Engineer: The target is the putative HNH nuclease YajD from Bacillota: MNLYKTPKWIRKRIVILKRDEYMCRECKRYGKTTAATTVHHVIPVEKDLKLAFVNNNLLSLCASCHDAMHDRITNELTALGSLWVTRLGLSPHLEK

The starting antibody Fv, with heavy (HC) and light (LC) chains each numbered sequentially, is: VH: EVKLDETGGGLVQPGRPMKLSCVASGFTFSDYDMNWVRQSPEKGLEWVAQIEKKIYNYETYYSDSVKGRFTISRDDSKSSVYLQMNNLRVEDMGIYYCTGTRKDKQYWGQGTSVTVSS VL: DVVMTQTPLSLPVSLGDQASISCRSSQSPLHKNVKSEPRWYLQKPGQSPKVLIYKTSSRASGVPDRFSGSGSGTDFTLKISRVEAEDLGVYFCSQKGAEDITFGGGTKLEIK

Predicted starting complex, target first:
């Protein structure tokens, strides 16, 4: 089942967008009020499914900042994406 | 009416501590990121510290000139932000403003004067 | 830290003149799509700074339309089309980096 089409995810996405004031959290760091279009998993679902619905692992982003969180070729977190893991105090415990 | 009321300034000797307070009214304090900004004739306006609101985990940031000496904190139940200043230097003197920012809105207080002199 | 360079430091004018104040940022954002959006402030004698312009060009509530902001990248300008006595004071620009905020050095707008 596609997680992103479930009623649970659709409801969670709205909660997170509201929490983040419908703003891109990365743009906010630079004092910009950019509308968010995506809710990003800071630790990817593929790395830890238990964090898929954890609010602290969810981050509202605009399309441009969301694209910057993953390397397009390797699908791994970029430096920018990895800084959000640290900033939010998340544990990358699924290294295996 | 929006108000940010800074208190706690005054005369202090170099090396001594001082704590500033700022009490907000007329807006929902917990929705705002809070800052301290200081002003002196020599340096003009200089940002000192920021503490983000609860939804951003109360993250704190400091200018390099105060890192390790100053601590910003907030108490949302009292609509208050604080600046604990340790090991004060002459270079720290000036008028200290608290400011609040939410999206495009920003409010400034009237300032409290800090004099660092022997 | 980002450095904001503001020019001129002093701007003597006659009432009714056009005035132009510049700010230049030394910092690029972490990725090319995050652009600086400075704020502009006026500090009148004996008062705290008040926001005039946010997001580069948007006027704050109650700010007359003779004030305009423009610019992009690292170069920003505040213009006053016809200076009035209430416009006198010190103007500052500011910008937010990821973990800091920086102000320009100020421009004193004063009568010749």
């Amino acid at each position: 089942m596609n997680l992103y089409k479930t009623p649970k995810w659709i409801r969670k996405r709205i909660v997170i967008l509201k929490r983040d004031e419908y703003m891109c959290r990365e743009c906010k760091r630079y004092g910009k009020t950019t509308a968010a279009t995506t809710v990003h998993h800071v630790i990817p679902v593929e790395k830890d499914l238990k964090l898929a619905f954890v609010n602290n692992n969810l981050l509202s982003l605009c399309a441009s900042c969301h694209d910057a969180m993953h390397d397009r070729i390797t699908n791994e977190l970029t430096a920018l994406g990895s800084l959000w893991v640290t900033r939010l105090g998340l544990s990358p415990h699924l290294e295996k | 009416e929006v108000k940010l009321d800074e208190t706690g300034g005054g005369l202090v000797q170099p090396g001594r501590p001082m704590k500033l307070s700022c009490v907000a009214s007329g807006f929902t304090f917990s929705d705002y990121d809070m800052n301290w900004v200081r002003q002196s004739p020599e340096k003009g306006l200089e940002w000192v510290a920021q503490i983000e609101k609860k939804i951003y985990n109360y993250e704190t940031y400091y200018s390099d000139s105060v890192k390790g000496r100053f601590t910003i904190s907030r108490d949302d139940s009292k609509s208050s932000v604080y600046l604990q200043m340790n090991n004060l230097r002459v270079e720290d003197m000036g008028i200290y403003y608290c400011t609040g920012t939410r999206k495009d809105k920003q409010y400034w207080g009237q300032g409290t004067s800090v004099t660092v002199s022997s | 830290d980002v450095v904001m360079t503001q020019t001129p430091l002093s701007l003597p004018v006659s009432l009714g003149d056009q005035a132009s104040i510049s700010c230049r940022s030394s910092q690029s954002p972490l990725h090319k799509n995050v652009k600086s959006e400075p704020r502009w402030y006026l500090q009148k004698p004996g008062q705290s700074p008040k926001v005039l312009i946010y997001k580069t060009s948007s006027r704050a509530s109650g700010v007359p339309d003779r004030f305009s902001g423009s610019g992009s990248g690292t170069d920003f300008t505040l213009k006053i089309s016809r200076v009035e006595a209430e416009d006198l004071g010190v103007y500052f620009c500011s910008q937010k980096g990821a973990e800091d905020i920086t102000f320009g050095g100020g421009t004193k707008l004063e009568i010749k």

Analyst: All structures and binding effects discussed here are computed predictions, not measurements.

Engineer: What does LC V34→L + K96→Q do?

Analyst: It is predicted to be very helpful and becomes the running best. LC V34 touches only target Y30, while the longer leucine also reaches C27 and K32. LC Q96 keeps lysine's hydrogen bond to the target R29 backbone, and HC Q50 and E52 now engage R29 too. Shedding a positive charge beside that arginine may help, though neither swap is tested alone.

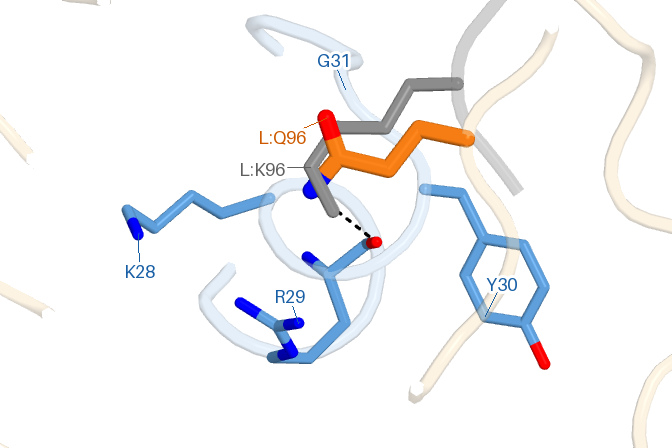
LC K96→Q beside target R29, Y30 and G31, with the old side chain gray, the new one orange and the target blue. Each close-up shows one of several predicted models, with close polar atoms joined by dashes; some don't hold up in repeat predictions, and the text doesn't count them.

Engineer: Building on that, what about LC H31→R + L34→P + E37→D + G97→D?

Analyst: This mutant is predicted to be very harmful. In the running best, LC H31 hydrogen-bonds to target E26, and LC E37 pairs with target K32. Proline may distort the loop and aspartate may fall short, but the mutant cannot be placed reliably enough to tell.

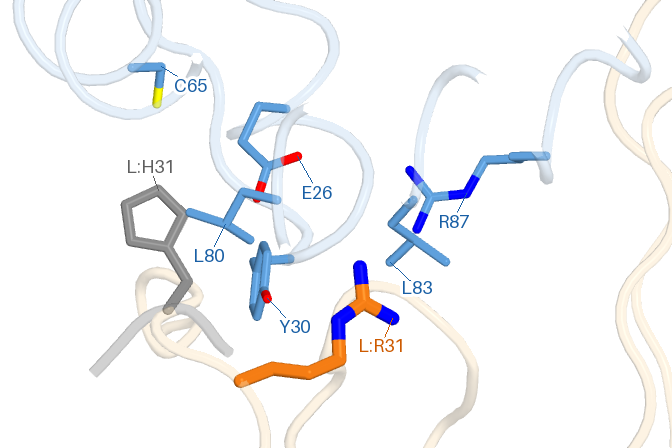
LC H31→R, overlaid on the earlier pose, near target E26, Y30 and L80.

Engineer: And HC D33→E + Y56→E + N57→A with LC H31→Y?

Analyst: Very harmful, by prediction, with no dependable binding position. The swaps alter HC D33's salt bridge to target K28 and remove the HC Y56 ring lying against target D20, R25 and K28. Glutamate probably replaces that broad surface poorly.

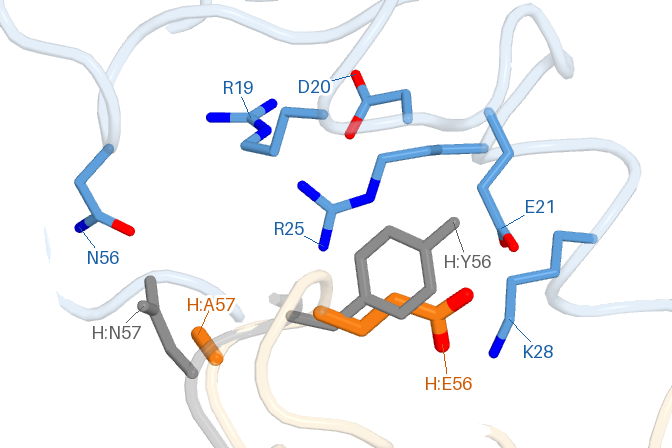
HC Y56→E + N57→A, overlaid on the earlier pose, near target R25, K28 and N56.

Engineer: How does LC S28→M + G97→Q fare?

Analyst: It is predicted to be very harmful. Both original residues only graze target Y30. The methionine finds no lasting partner, and although the glutamine rests against Y30, HC Q50 and E52 lose target R29. A side chain at LC 97 may shift how the chains sit.

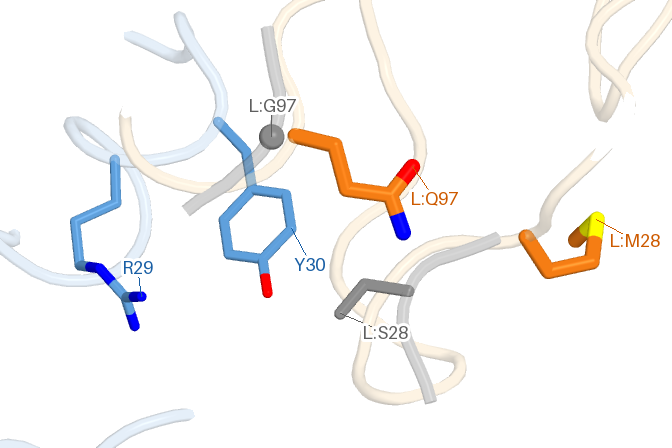
LC S28→M + G97→Q with target R29 and Y30.

Engineer: What about HC E52→I + Y56→Q with LC G97→R + E99→D?

Analyst: The prediction is strongly harmful. Isoleucine cannot make HC E52's salt bridges to target K28 and R29. HC Q56 hydrogen-bonds to target R19 and K28, and LC D99 pairs with target R29 as well as R87, but these gains apparently cannot replace the lost acid and ring.

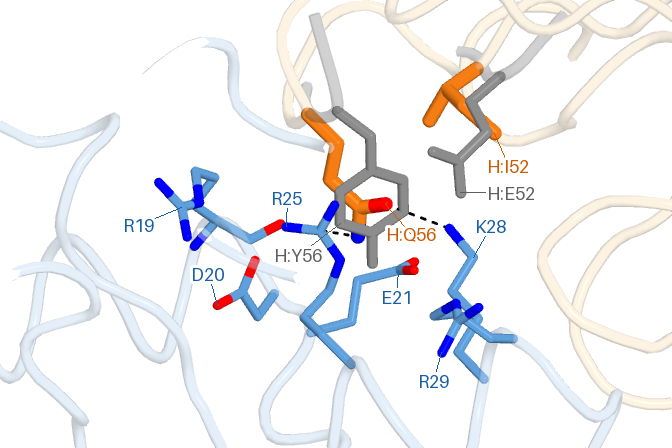
HC E52→I + Y56→Q near target R19, R25, K28 and R29.

Engineer: Take HC E52→P + N57→H with LC G97→L + A98→V.

Analyst: That is predicted to be very harmful, and its placement is uncertain. Proline removes the same acid, while histidine replaces HC N57, which hydrogen-bonds to target N56. The larger LC residues may also crowd target R29 and Y30.

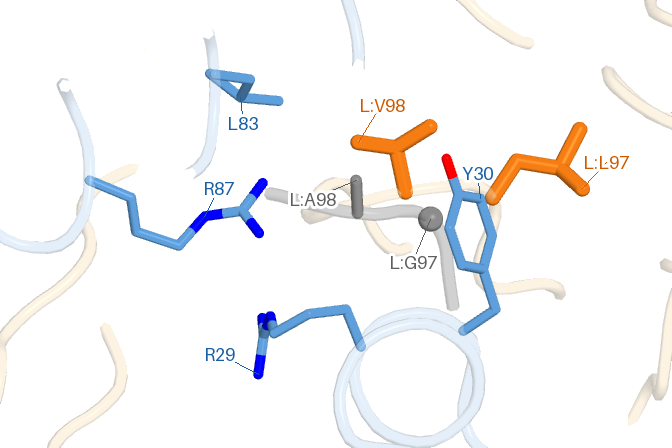
LC G97→L + A98→V, overlaid on the earlier pose, near target R29 and Y30.

Engineer: What happens with LC L30→F + L34→F?

Analyst: It is predicted to be harmful. LC F30 keeps target L80 and adds A79, but LC F34 loses leucine's contact with target C27, and LC E37's salt bridge to target K32 disappears. A rigid ring may fit there less well than leucine.

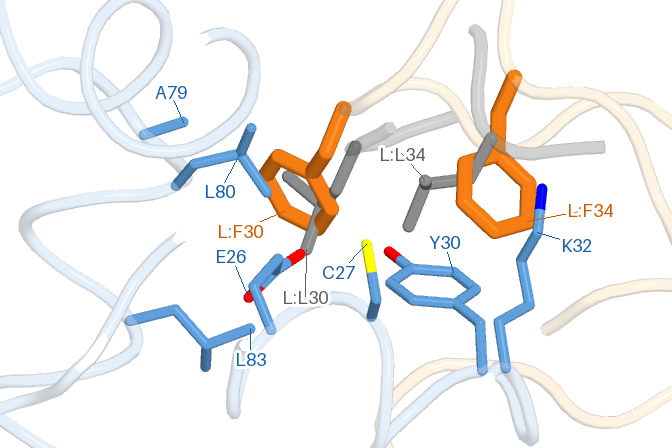
LC L30→F + L34→F near target C27, Y30, K32, A79 and L80.

Engineer: And LC K35→A + E99→R?

Analyst: The pair is modelled as very harmful. LC 35 loses its backbone hydrogen bond to target K32. LC E99's salt bridge to target R87 also goes, and the new arginine finds no stable partner, plausibly because like charges repel.

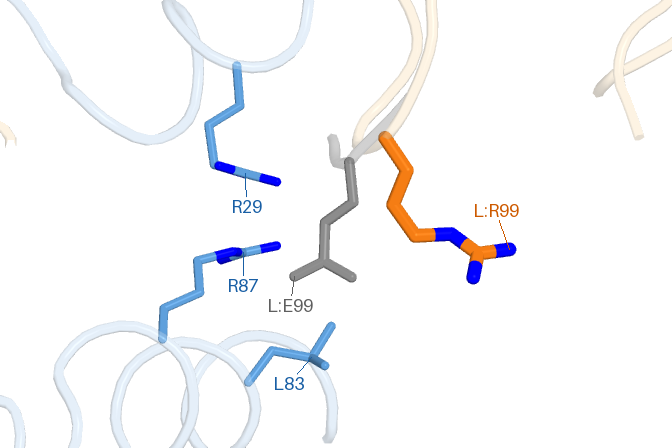
LC E99→R near target R29, L83 and R87.

Engineer: What of HC D33→F + Y56→W + N57→H with LC G97→L?

Analyst: It is expected to be very harmful. Phenylalanine removes an acid that pairs with target K28, and every swap adds bulk. Crowding is possible, but there is no trustworthy complex to show the new contacts.

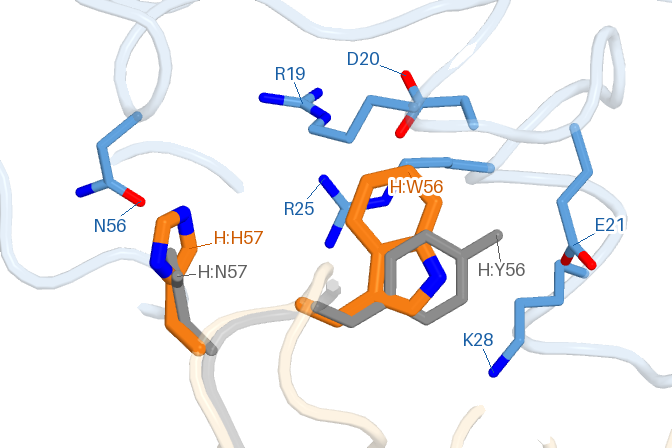
HC Y56→W + N57→H, overlaid on the earlier pose, near target R25, K28 and N56.

Engineer: How about HC I55→F + N57→L with LC L34→I + E99→D?

Analyst: This is predicted to be very harmful, with no settled docking. HC I55 ordinarily lies against target R19 and E21, where a ring may not fit. Leucine's side chain also cannot reproduce HC N57's hydrogen bond to target N56. The subtler LC swaps cannot be judged separately.

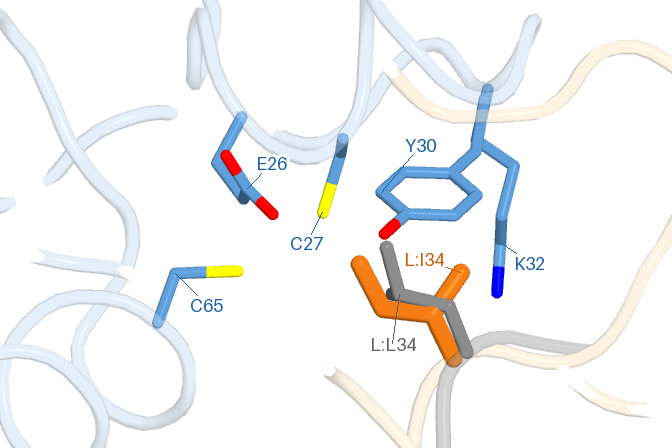
LC L34→I near target C27, Y30 and K32.

Engineer: Consider HC R102→Y + K103→R with LC G97→V + A98→D.

Analyst: It comes out as very harmful in the prediction. HC R102's salt bridge to target E21 gives way to a glancing tyrosine contact, although HC R103 bonds to the E21 backbone. LC D98 gains a salt bridge to target R29 while HC Q50 and E52 lose that residue, suggesting that the new acid competes for it.

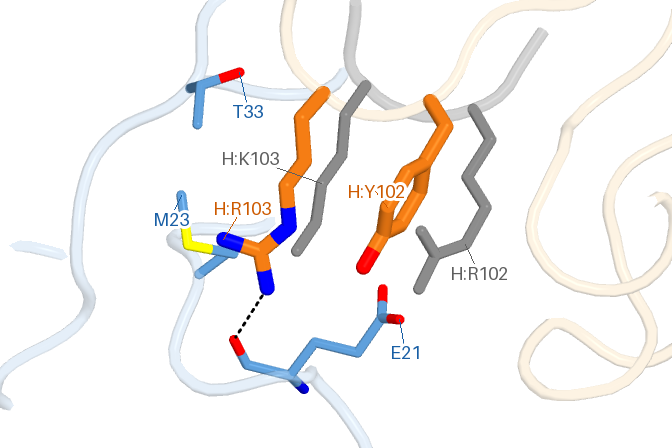
HC R102→Y + K103→R with target E21, M23 and T33.

Engineer: What does HC Y56→R with LC L30→I give?

Analyst: A mutant predicted to be very harmful, whose contacts cannot be assigned. LC L30 normally touches target L80, and isoleucine keeps similar chemistry. The likelier problem is arginine replacing the tyrosine beside positively charged target R25 and K28.

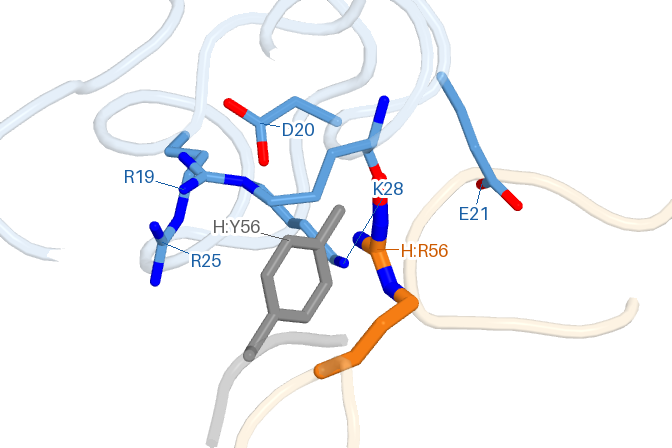
HC Y56→R near target D20, E21, R25 and K28.

Engineer: And HC I55→V + D104→T with LC H31→N + E99→D?

Analyst: This is predicted to be helpful, and all four swaps join the running best. Smaller side chains keep key partners: HC V55 touches target R19, LC N31 hydrogen-bonds to target E26, and LC D99 pairs with target R87. HC T104 just brushes target T33, where aspartate had no lasting contact. HC Y56 gains a hydrogen bond to target D20, while LC K55 loses one to target T33. The contacts single out no swap as the cause.

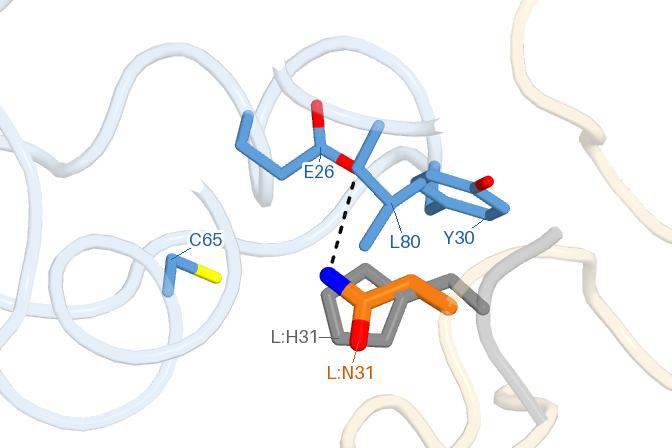
LC H31→N near target E26, Y30 and L80.

Engineer: From there, what about HC Y56→F + E59→R?

Analyst: It is predicted to be harmful. Phenylalanine still lies against target R25 and K28, but the hydrogen bond to D20 is gone. HC E59 only skims target R87, whereas arginine touches L88 and brings positive charge close to R25. Either the missing hydroxyl or repulsion could be responsible.

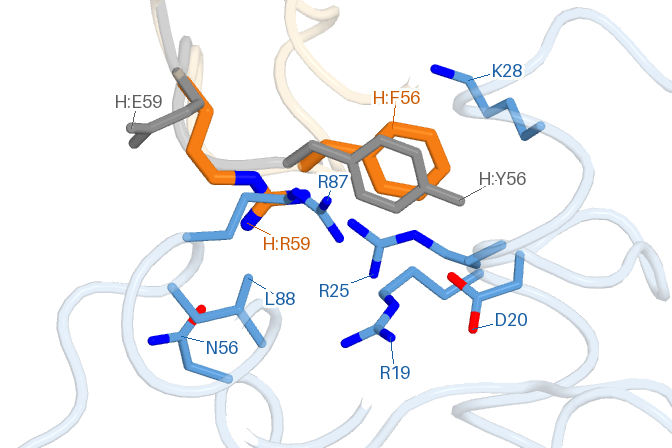
HC Y56→F + E59→R near target D20, R25, K28 and L88.

Engineer: How does HC Y56→R + N57→R with LC E37→V + D99→F do?

Analyst: The prediction is very harmful, and no reliable complex emerges. The LC swaps remove the acids pairing with target K32 and R87. The HC swaps replace the partners of target D20 and N56 with arginines, which the nearby basic residues probably repel.

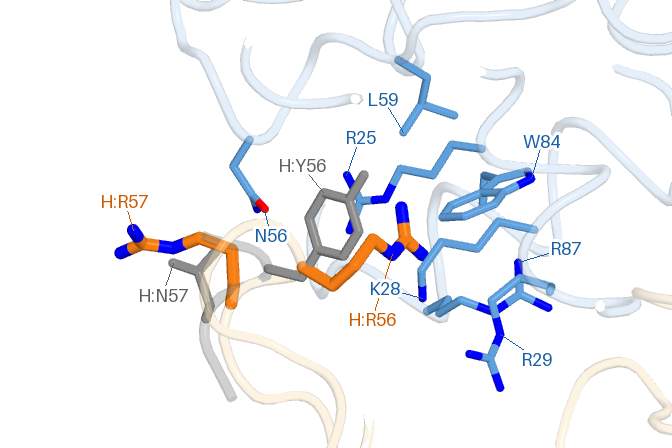
HC Y56→R + N57→R, overlaid on the earlier pose, near target R25, K28, R29 and N56.

Engineer: Which design is best overall?

Analyst: The one carrying HC I55→V + D104→T and LC H31→N + V34→L + K96→Q + E99→D, together predicted to be very helpful relative to the start: VH: EVKLDETGGGLVQPGRPMKLSCVASGFTFSDYDMNWVRQSPEKGLEWVAQIEKKVYNYETYYSDSVKGRFTISRDDSKSSVYLQMNNLRVEDMGIYYCTGTRKTKQYWGQGTSVTVSS VL: DVVMTQTPLSLPVSLGDQASISCRSSQSPLNKNLKSEPRWYLQKPGQSPKVLIYKTSSRASGVPDRFSGSGSGTDFTLKISRVEAEDLGVYFCSQQGADDITFGGGTKLEIK

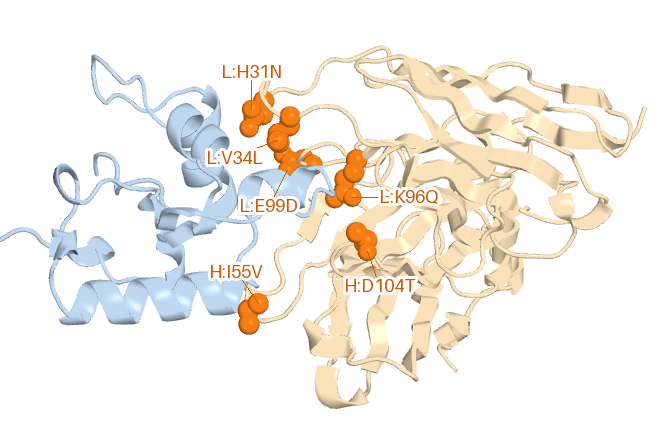
The whole final complex, target pale blue and binder pale orange, with side chains that differ from the start as orange spheres.

Engineer: So what does this target want from a binder?

Analyst: The predictions favor acids facing its basic residues: HC D33 and E52 at target K28, HC E52 also at R29, LC E37 at K32, and either acid at LC 99 for R87. Acidic target E21 takes the opposite charge, from HC K53 and R102.

They also favor tyrosine at HC 56 for packing and hydrogen bonding, neutral polar side chains at HC 50 and 57 and LC 31 and 96, and aliphatic ones at HC 55 and LC 30 and 34.

Because the swaps come in groups, the cautions are inferences. Avoid adding positive charge near target R25, K28 or R87, putting rings on the LC leucines, or replacing LC G97, and preserve the hold of HC Q50 and E52 on target R29.